Side-chain replacements in a minibinder against a bacterial effector binding domain

The target was the bacterial transcription activator effector binding domain-containing protein from Lactobacillales.

Target sequence: MNEQRFTMMNLASREMVGNIQDIIEIVSTVELNNYGEGRFQNGPTMVEFKPTEIENEEQTFKVYLPINEEVSGEGNDGVNWKWIPELDIKKVLRSRVPFDEGIETKLEEMKSYLQENSIPYEDRLILLFSKIYEEYWVDLVIPYV

Starting minibinder sequence: SKRKERRLKTFQENKENMKKEFKKLIKKRGITSPEIQKIYFKKYVSVLNTFESALEKKVRLSQ

A model of the two together, with the target as the first chain:
Amino acid sequence: MNEQRFTMMNLASREMVGNIQDIIEIVSTVELNNYGEGRFQNGPTMVEFKPTEIENEEQTFKVYLPINEEVSGEGNDGVNWKWIPELDIKKVLRSRVPFDEGIETKLEEMKSYLQENSIPYEDRLILLFSKIYEEYWVDLVIPYV
Amino acid sequence: SKRKERRLKTFQENKENMKKEFKKLIKKRGITSPEIQKIYFKKYVSVLNTFESALEKKVRLSQ
């Protein structure tokens, strides 16, 4: 796990309500809908939520798609997209795991690191989904103070 | 459940048509390089397979 700056450019953003257990279906649904609109993604899909709400049956996710052209307003899919030219977070703790190994264990490890080092951190988790050699890998990103 | 099984079957029956329609969309966007078309098509198919796997898991877990 690494302490670093986190910067992502040219993001289309939307909110969704759902259950974290369905996260892969949520991610792939958003990606398929975006392809169906004729938009091609040029980076990992990202999902942001509050880890303290992970036990809820439904929670709000903020989904980000790196896109090679600006997207905003109501699309053909009836969803309101917000354009974010730059998402820049000066201090994050970042770690990567295979999705199938479970993100929960890594999340607890990251929180323990921050707590043991007396580093205040946000109730905010950003997941980046990458497919490498037919396997999903997930980066966990926790903003801290 | 029967609803989850029907969702999966419907997706599987439409999967080839979705691939055909995406090939048309690539060309409509003005992408004429065969190498670039292949890259975009491969990415799309990968997402289709991911979505299918997610539906298969839901069916499996529903017993």
């Amino acid at each position: 796990m690494n302490e670093q700056r986190f910067t992502m450019m040219n993001l289309a953003s939307r909110e969704m309500v759902g259950n974290i257990q369905d996260i892969i279906e949520i991610v792939s649904t958003v990606e398929l809908n975006n392809y169906g609109e004729g938009r091609f993604q040029n980076g990992p899909t990202m999902v942001e939520f509050k880890p303290t709400e992970i036990e809820n049956e439904e929670q709000t996710f903020k989904v980000y798609l790196p896109i090679n052209e600006e997207v905003s307003g109501e699309g053909n899919d009836g969803v309101n997209w917000k354009w974010i030219p730059e998402l820049d977070i000066k201090k994050v703790l970042r770690s990567r795991v295979p999705f199938d190994e479970g993100i929960e264990t890594k999340l607890e490890e990251m929180k323990s690191y921050l707590q043991e080092n007396s580093i205040p951190y946000e109730d905010r988790l950003i997941l980046l989904f990458s497919k490498i050699y037919e396997e999903y890998w997930v980066d966990l990103v926790i903003p801290y103070v | 459940s029967k609803r989850k099984e029907r969702r999966l079957k419907t997706f599987q029956e439409n999967k080839e048509n979705m691939k055909k329609e995406f090939k048309k969309l690539i060309k409509k966007r003005g992408i004429t390089s065969p190498e670039i078309q292949k890259i975009y098509f491969k990415k799309y198919v990968s997402v289709l397979n991911t979505f299918e796997s997610a539906l298969e898991k839901k069916v499996r877990l529903s017993q």

The structures and binding effects described here came from a prediction model, so they are plausible estimates and not experimental measurements.

The first variant, L25I/A54Q, scored above the starting design. In the binder's first helix, L25 had rested against target G36 and G38, whereas isoleucine kept G36 and exchanged G38 for the ring of target F40. In the second helix, A54 had touched only target E25, and the longer glutamine reached I24 as well. Either the new nonpolar contact or the added reach could have helped. This variant became the template, the design on which further replacements were made.

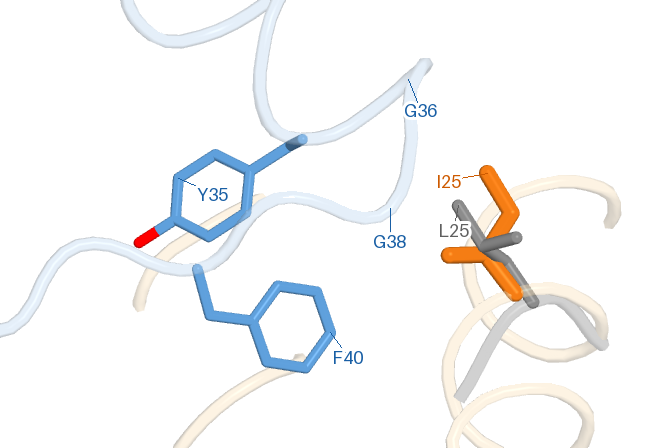
L25I beside target Y35, G36, G38 and F40, with the old side chain in gray, the new one in orange and target residues in blue. These views use one predicted model apiece and draw its polar contacts as dashes; the discussion ignores those that don't recur across predictions.

R7V/F22R was predicted to destabilize the complex severely. Both positions lay in the binder's first helix, where R7 had formed a salt bridge with target E25 and F22 had nestled against target Y35 and F40. Valine cannot pair with a carboxylate, and arginine brought a charge to an aromatic patch. The model found no reliable placement for the variant, and either loss might have been responsible.

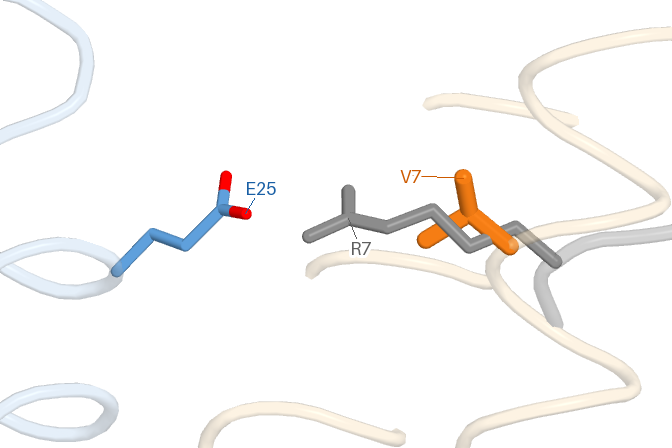
R7V near target E25, with the variant superimposed on the template's pose.

With Y40W/V47N, computed binding went down sharply. In the second helix, binder Y40 had leaned on target F40, and V47 had covered target S28 and L32. Tryptophan may have been too bulky, or the polar amide of asparagine a poor neighbor for leucine. The binding geometry became too uncertain to tell.

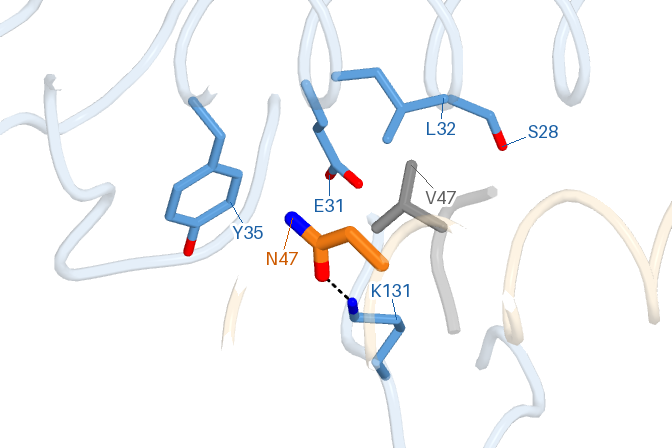
V47N among target S28, E31, L32, Y35 and K131.

The predicted effect of V47R/L55W was strongly negative. The compact valine over target S28 and L32 gave way to a long, charged side chain, while binder L55, which had only grazed target E25, became a large indole. No dependable complex emerged. A second setback involving V47 suggested that this site preferred a small nonpolar group, although each had come with another replacement.

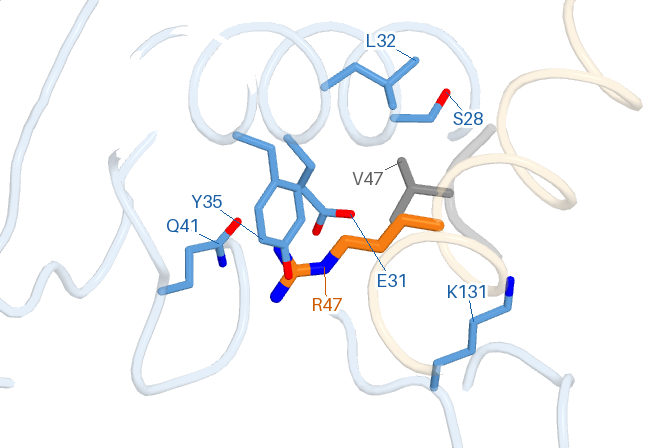
V47R near target S28, E31, L32 and Y35, overlaid on the template's pose.

The single replacement I26N scored far below the template. Binder I26, in the first helix, had made only marginal contact with target F40, yet without it the model could not settle on a binding mode. So slight a contact did not explain the result. The isoleucine may have supported the binder's own fold, for which asparagine, polar and less inclined to form helices, would be a poor substitute.

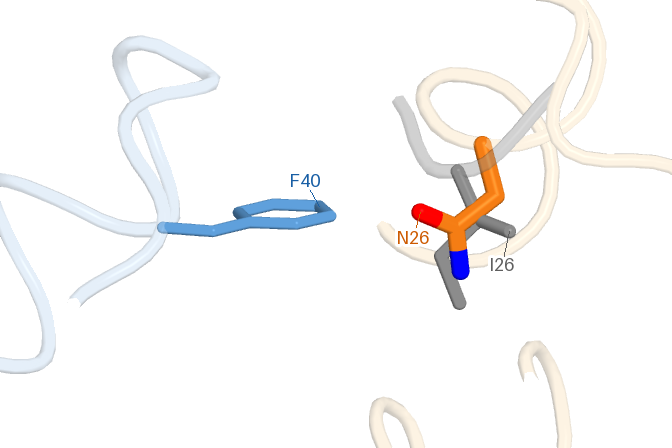
I26N beside target F40, overlaid on the template's pose.

N49D was predicted to boost binding. Neither asparagine nor aspartate at this position in the binder's second helix made a persistent contact with the target, so the contacts offered no explanation. The added negative charge may have suited a binder rich in lysine and arginine. The replacement was kept in the template.

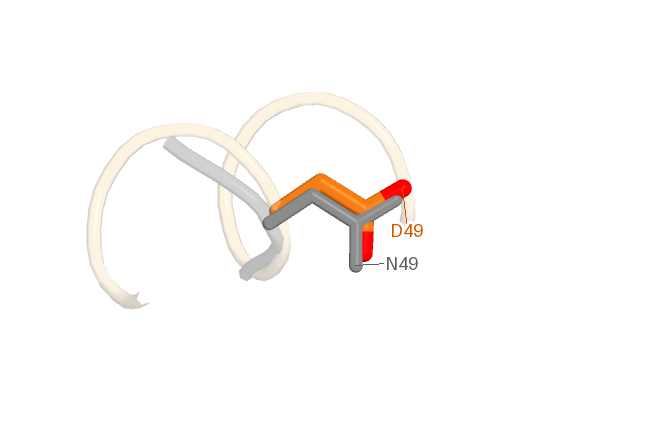
N49D, with no target residue near enough to be drawn.

F51Y left computed binding essentially unchanged. Binder F51 had stretched from the second helix across target E25, S28 and L32. Tyrosine retained only L32, while its neighbor T50 picked up the contact with target S28. The site apparently tolerated a hydroxyl on the ring with some local rearrangement, but nothing was gained, and the template kept phenylalanine.

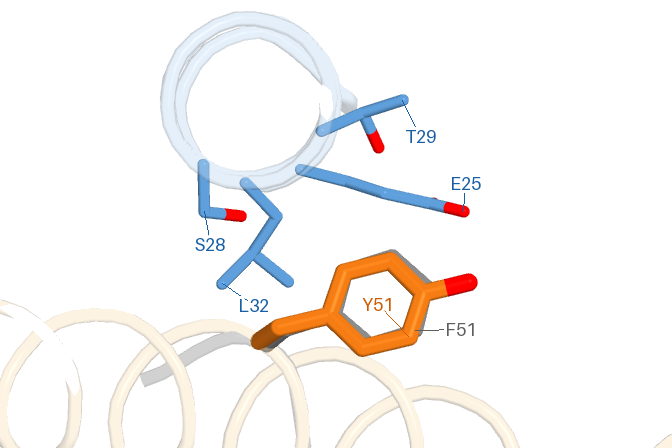
F51Y among target E25, S28, T29 and L32.

Y44A/T50V was predicted to diminish binding greatly. Both residues belonged to the binder's second helix. Y44 had lain against target L32 and Y35, and T50 had hydrogen-bonded to target K131 while touching Y136. Alanine removed a broad aromatic surface, and valine preserved the shape of threonine but not its hydroxyl. The missing ring seemed the larger loss, but the variant yielded no trustworthy structure and the two effects could not be separated.

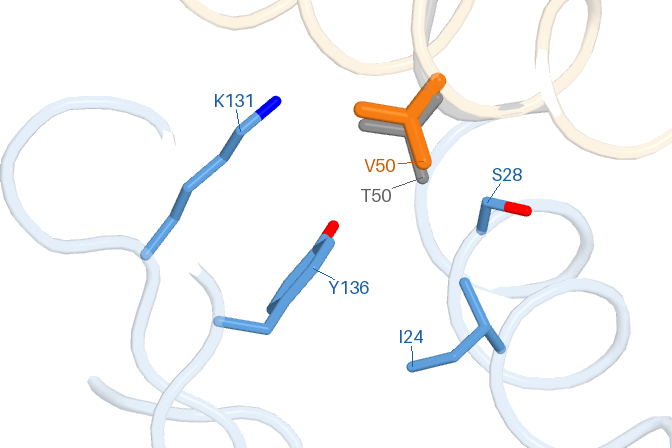
T50V near target I24, S28, K131 and Y136, overlaid on the template's pose.

Y40F/S46E scored about level with the template. Phenylalanine at binder position 40 met target F40 just as tyrosine had, suggesting that the hydroxyl was dispensable. Farther along the helix, S46 had hydrogen-bonded to target K131, but glutamate formed no lasting contact despite its complementary charge. The bond from binder T50 to K131 also disappeared. Unless the two replacements offset each other, these hydrogen bonds contributed little. Neither replacement was adopted.

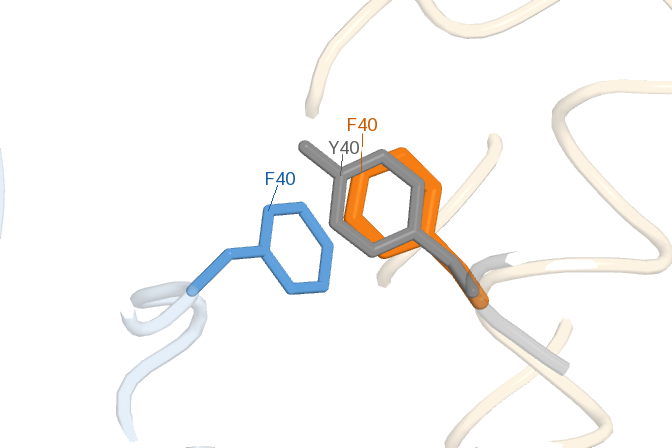
Binder Y40F beside target F40.

For T10N/Y40I, the predicted effect was positive. Position 10, in the binder's first helix, had no stable target contact before or after. Isoleucine at binder position 40 continued to press on target F40, although binder I25 no longer reached that ring. An aromatic side chain was evidently unnecessary at position 40, and a compact aliphatic one may have fitted better, but the contacts did not show which replacement produced the gain. Both entered the template.

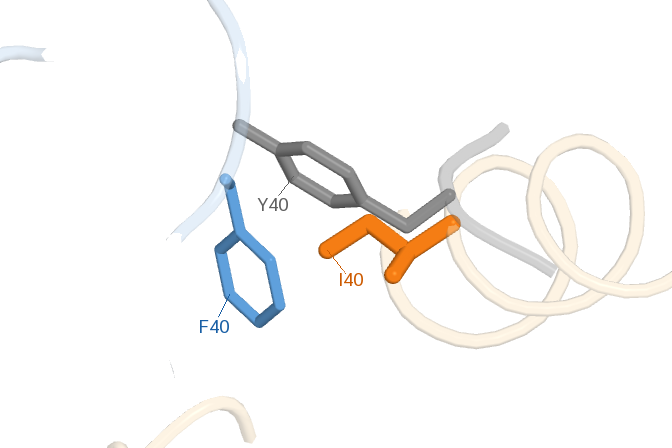
Binder Y40I against target F40.

Computed binding went down with N17G/Q54V. Binder position 17 had no regular partner on the target in either form, and V54 touched target I24 and E25 as glutamine had. The variant even added a backbone hydrogen bond between binder S46 and target K131, and a contact between binder V47 and target E31. The cost may instead have fallen on the binder's helices, since glycine loosens a helix and valine is less favorable in one than glutamine. Extra contacts did not guarantee a better prediction.

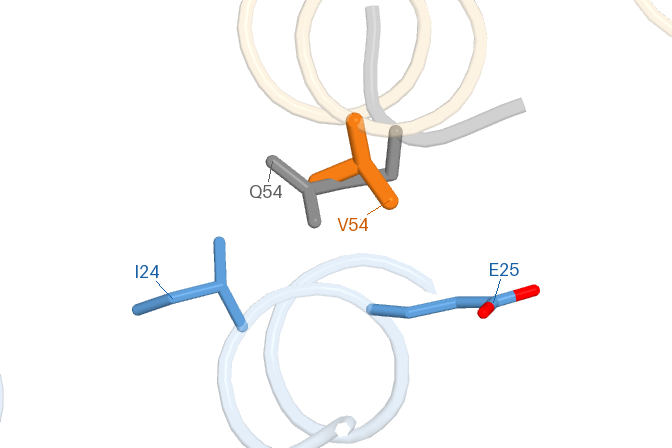
Q54V beside target I24 and E25.

F51W/Q54F scored well below the template, by a large margin. Binder F51 and Q54 sat one helical turn apart and shared target E25, with F51 extending to S28 and L32 and Q54 to I24. Enlarging both at once plausibly crowded this stretch of target helix and set more nonpolar surface beside a carboxylate. The model offered no convincing arrangement in which to check that inference.

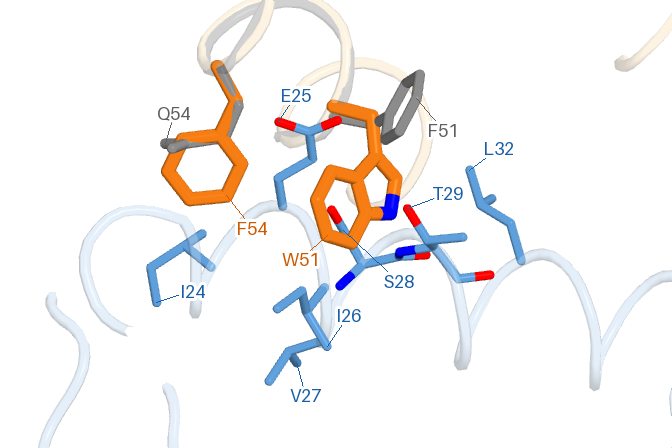
F51W and Q54F along target I24, E25, S28, T29 and L32, overlaid on the template's pose.

K58Y alone was predicted to destabilize the complex drastically. Near the end of the binder's second helix, K58 had formed salt bridges with target D22 and E25. Tyrosine can donate a hydrogen bond but has no positive charge to offer two carboxylates, and the binder's position became uncertain. With no other replacement involved, the result pointed to this lysine as an electrostatic anchor.

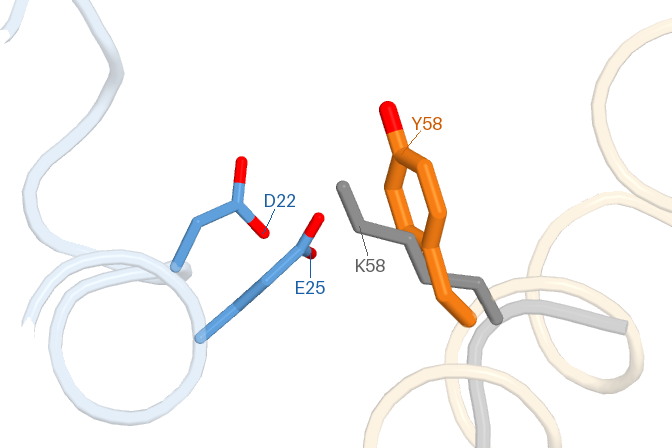
K58Y near target D22 and E25, overlaid on the template's pose.

Y44K/L48F sent computed binding steeply down. Binder Y44 and L48 had jointly covered target L32, with the tyrosine also meeting Y35. Lysine put a flexible, charged chain on this hydrophobic surface, and phenylalanine demanded more room than leucine. No well-defined complex was obtained. The result agreed with that of Y44A/T50V in suggesting a need for the ring at position 44, though neither variant isolated it.

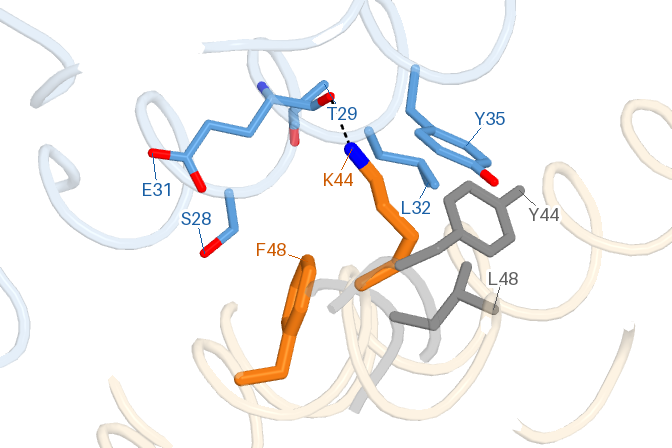
Y44K and L48F near target S28, T29, E31, L32 and Y35.

I31L/V47R had a heavily negative predicted effect. I31, in the loop between the binder's helices, had touched target F40, and leucine kept its nonpolar character while shifting the branch point. Arginine again displaced the valine that had covered target S28 and L32, and again the binding mode was unresolved. As the replacement common to two such outcomes, V47R was the likelier cause, though I31L could not be cleared.

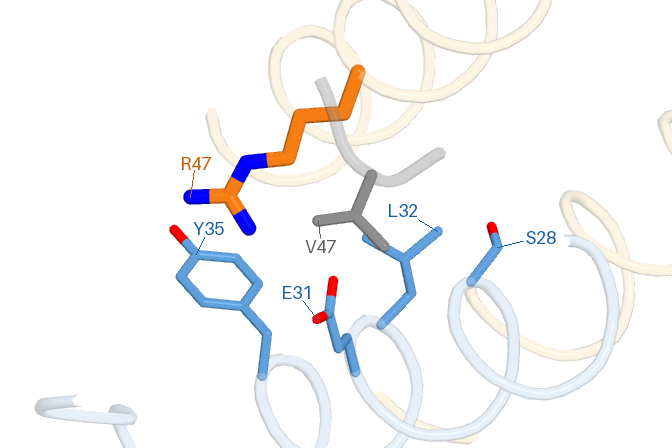
V47R beside target S28, E31, L32 and Y35.

R3Y made no appreciable difference to predicted binding. Near the binder's amino terminus, neither arginine nor tyrosine engaged the target consistently, which probably explained why so large a chemical change mattered so little. The template retained arginine.

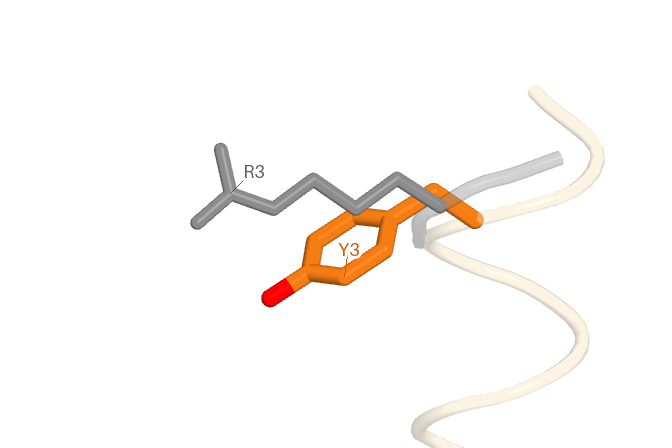
R3Y, with no target residue close enough to be shown.

R29H was predicted to diminish binding markedly, leaving the variant far behind the template. At the end of the binder's first helix, R29 had hydrogen-bonded to the backbone of target G38, lain against F40 and formed a salt bridge with E69. Histidine is shorter and mostly uncharged at neutral pH, so it was unlikely to fill all these roles. The modelled complex could no longer be trusted.

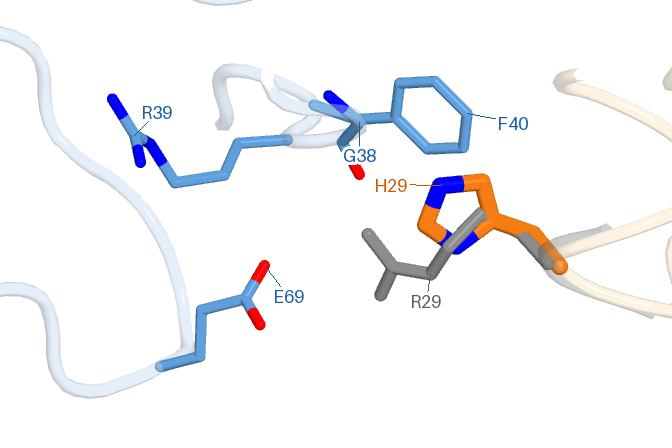
R29H near target G38, R39, F40 and E69, overlaid on the template's pose.

The best design overall was therefore the template carrying T10N/L25I/Y40I/N49D/A54Q. It scored far above the starting design, and its interface was predicted with confidence.

Final minibinder sequence: SKRKERRLKNFQENKENMKKEFKKIIKKRGITSPEIQKIIFKKYVSVLDTFESQLEKKVRLSQ

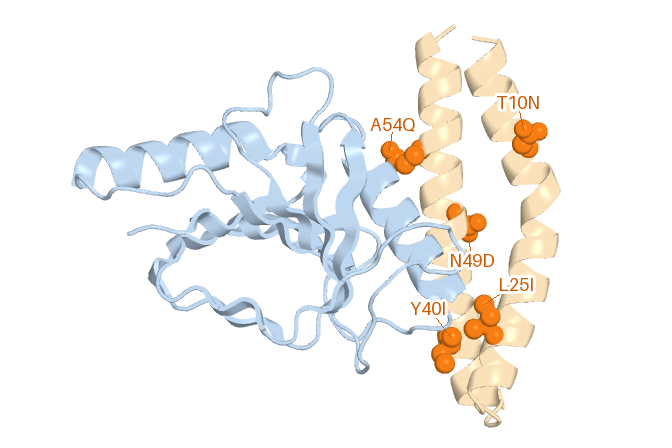
The whole final complex, with the target in pale blue, the binder in pale orange and the side chains that differ from the start as orange spheres.

The predictions favored a binder with closely fitted hydrophobic packing flanked by positive charges. Single replacements gave the clearest support to binder R29, facing target G38, F40 and E69, and to binder K58, facing target D22 and E25. Binder R7 also paired with E25, though it was changed only alongside F22. Around target Y35, G36 and F40, the favored binder residues were an aromatic F22 and isoleucines at 25, 31 and 40, with I26 retained despite its marginal contact. Along the target helices bearing S28, L32 and Y35, they were an aromatic Y44, a small nonpolar V47, L48, and phenylalanine or tyrosine at 51, with Q54 reaching target I24 and E25. Much of the evidence for these packing preferences came from paired replacements.

The hydrogen bonds from binder S46 and T50 to target K131 appeared less important, and the best design had only the one from S46. Positions without target contacts could still matter, as the predicted gain from N49D showed. The predictions argued against removing the flanking positive charges, placing polar or charged groups on the hydrophobic patches, and enlarging neighboring side chains that already fitted.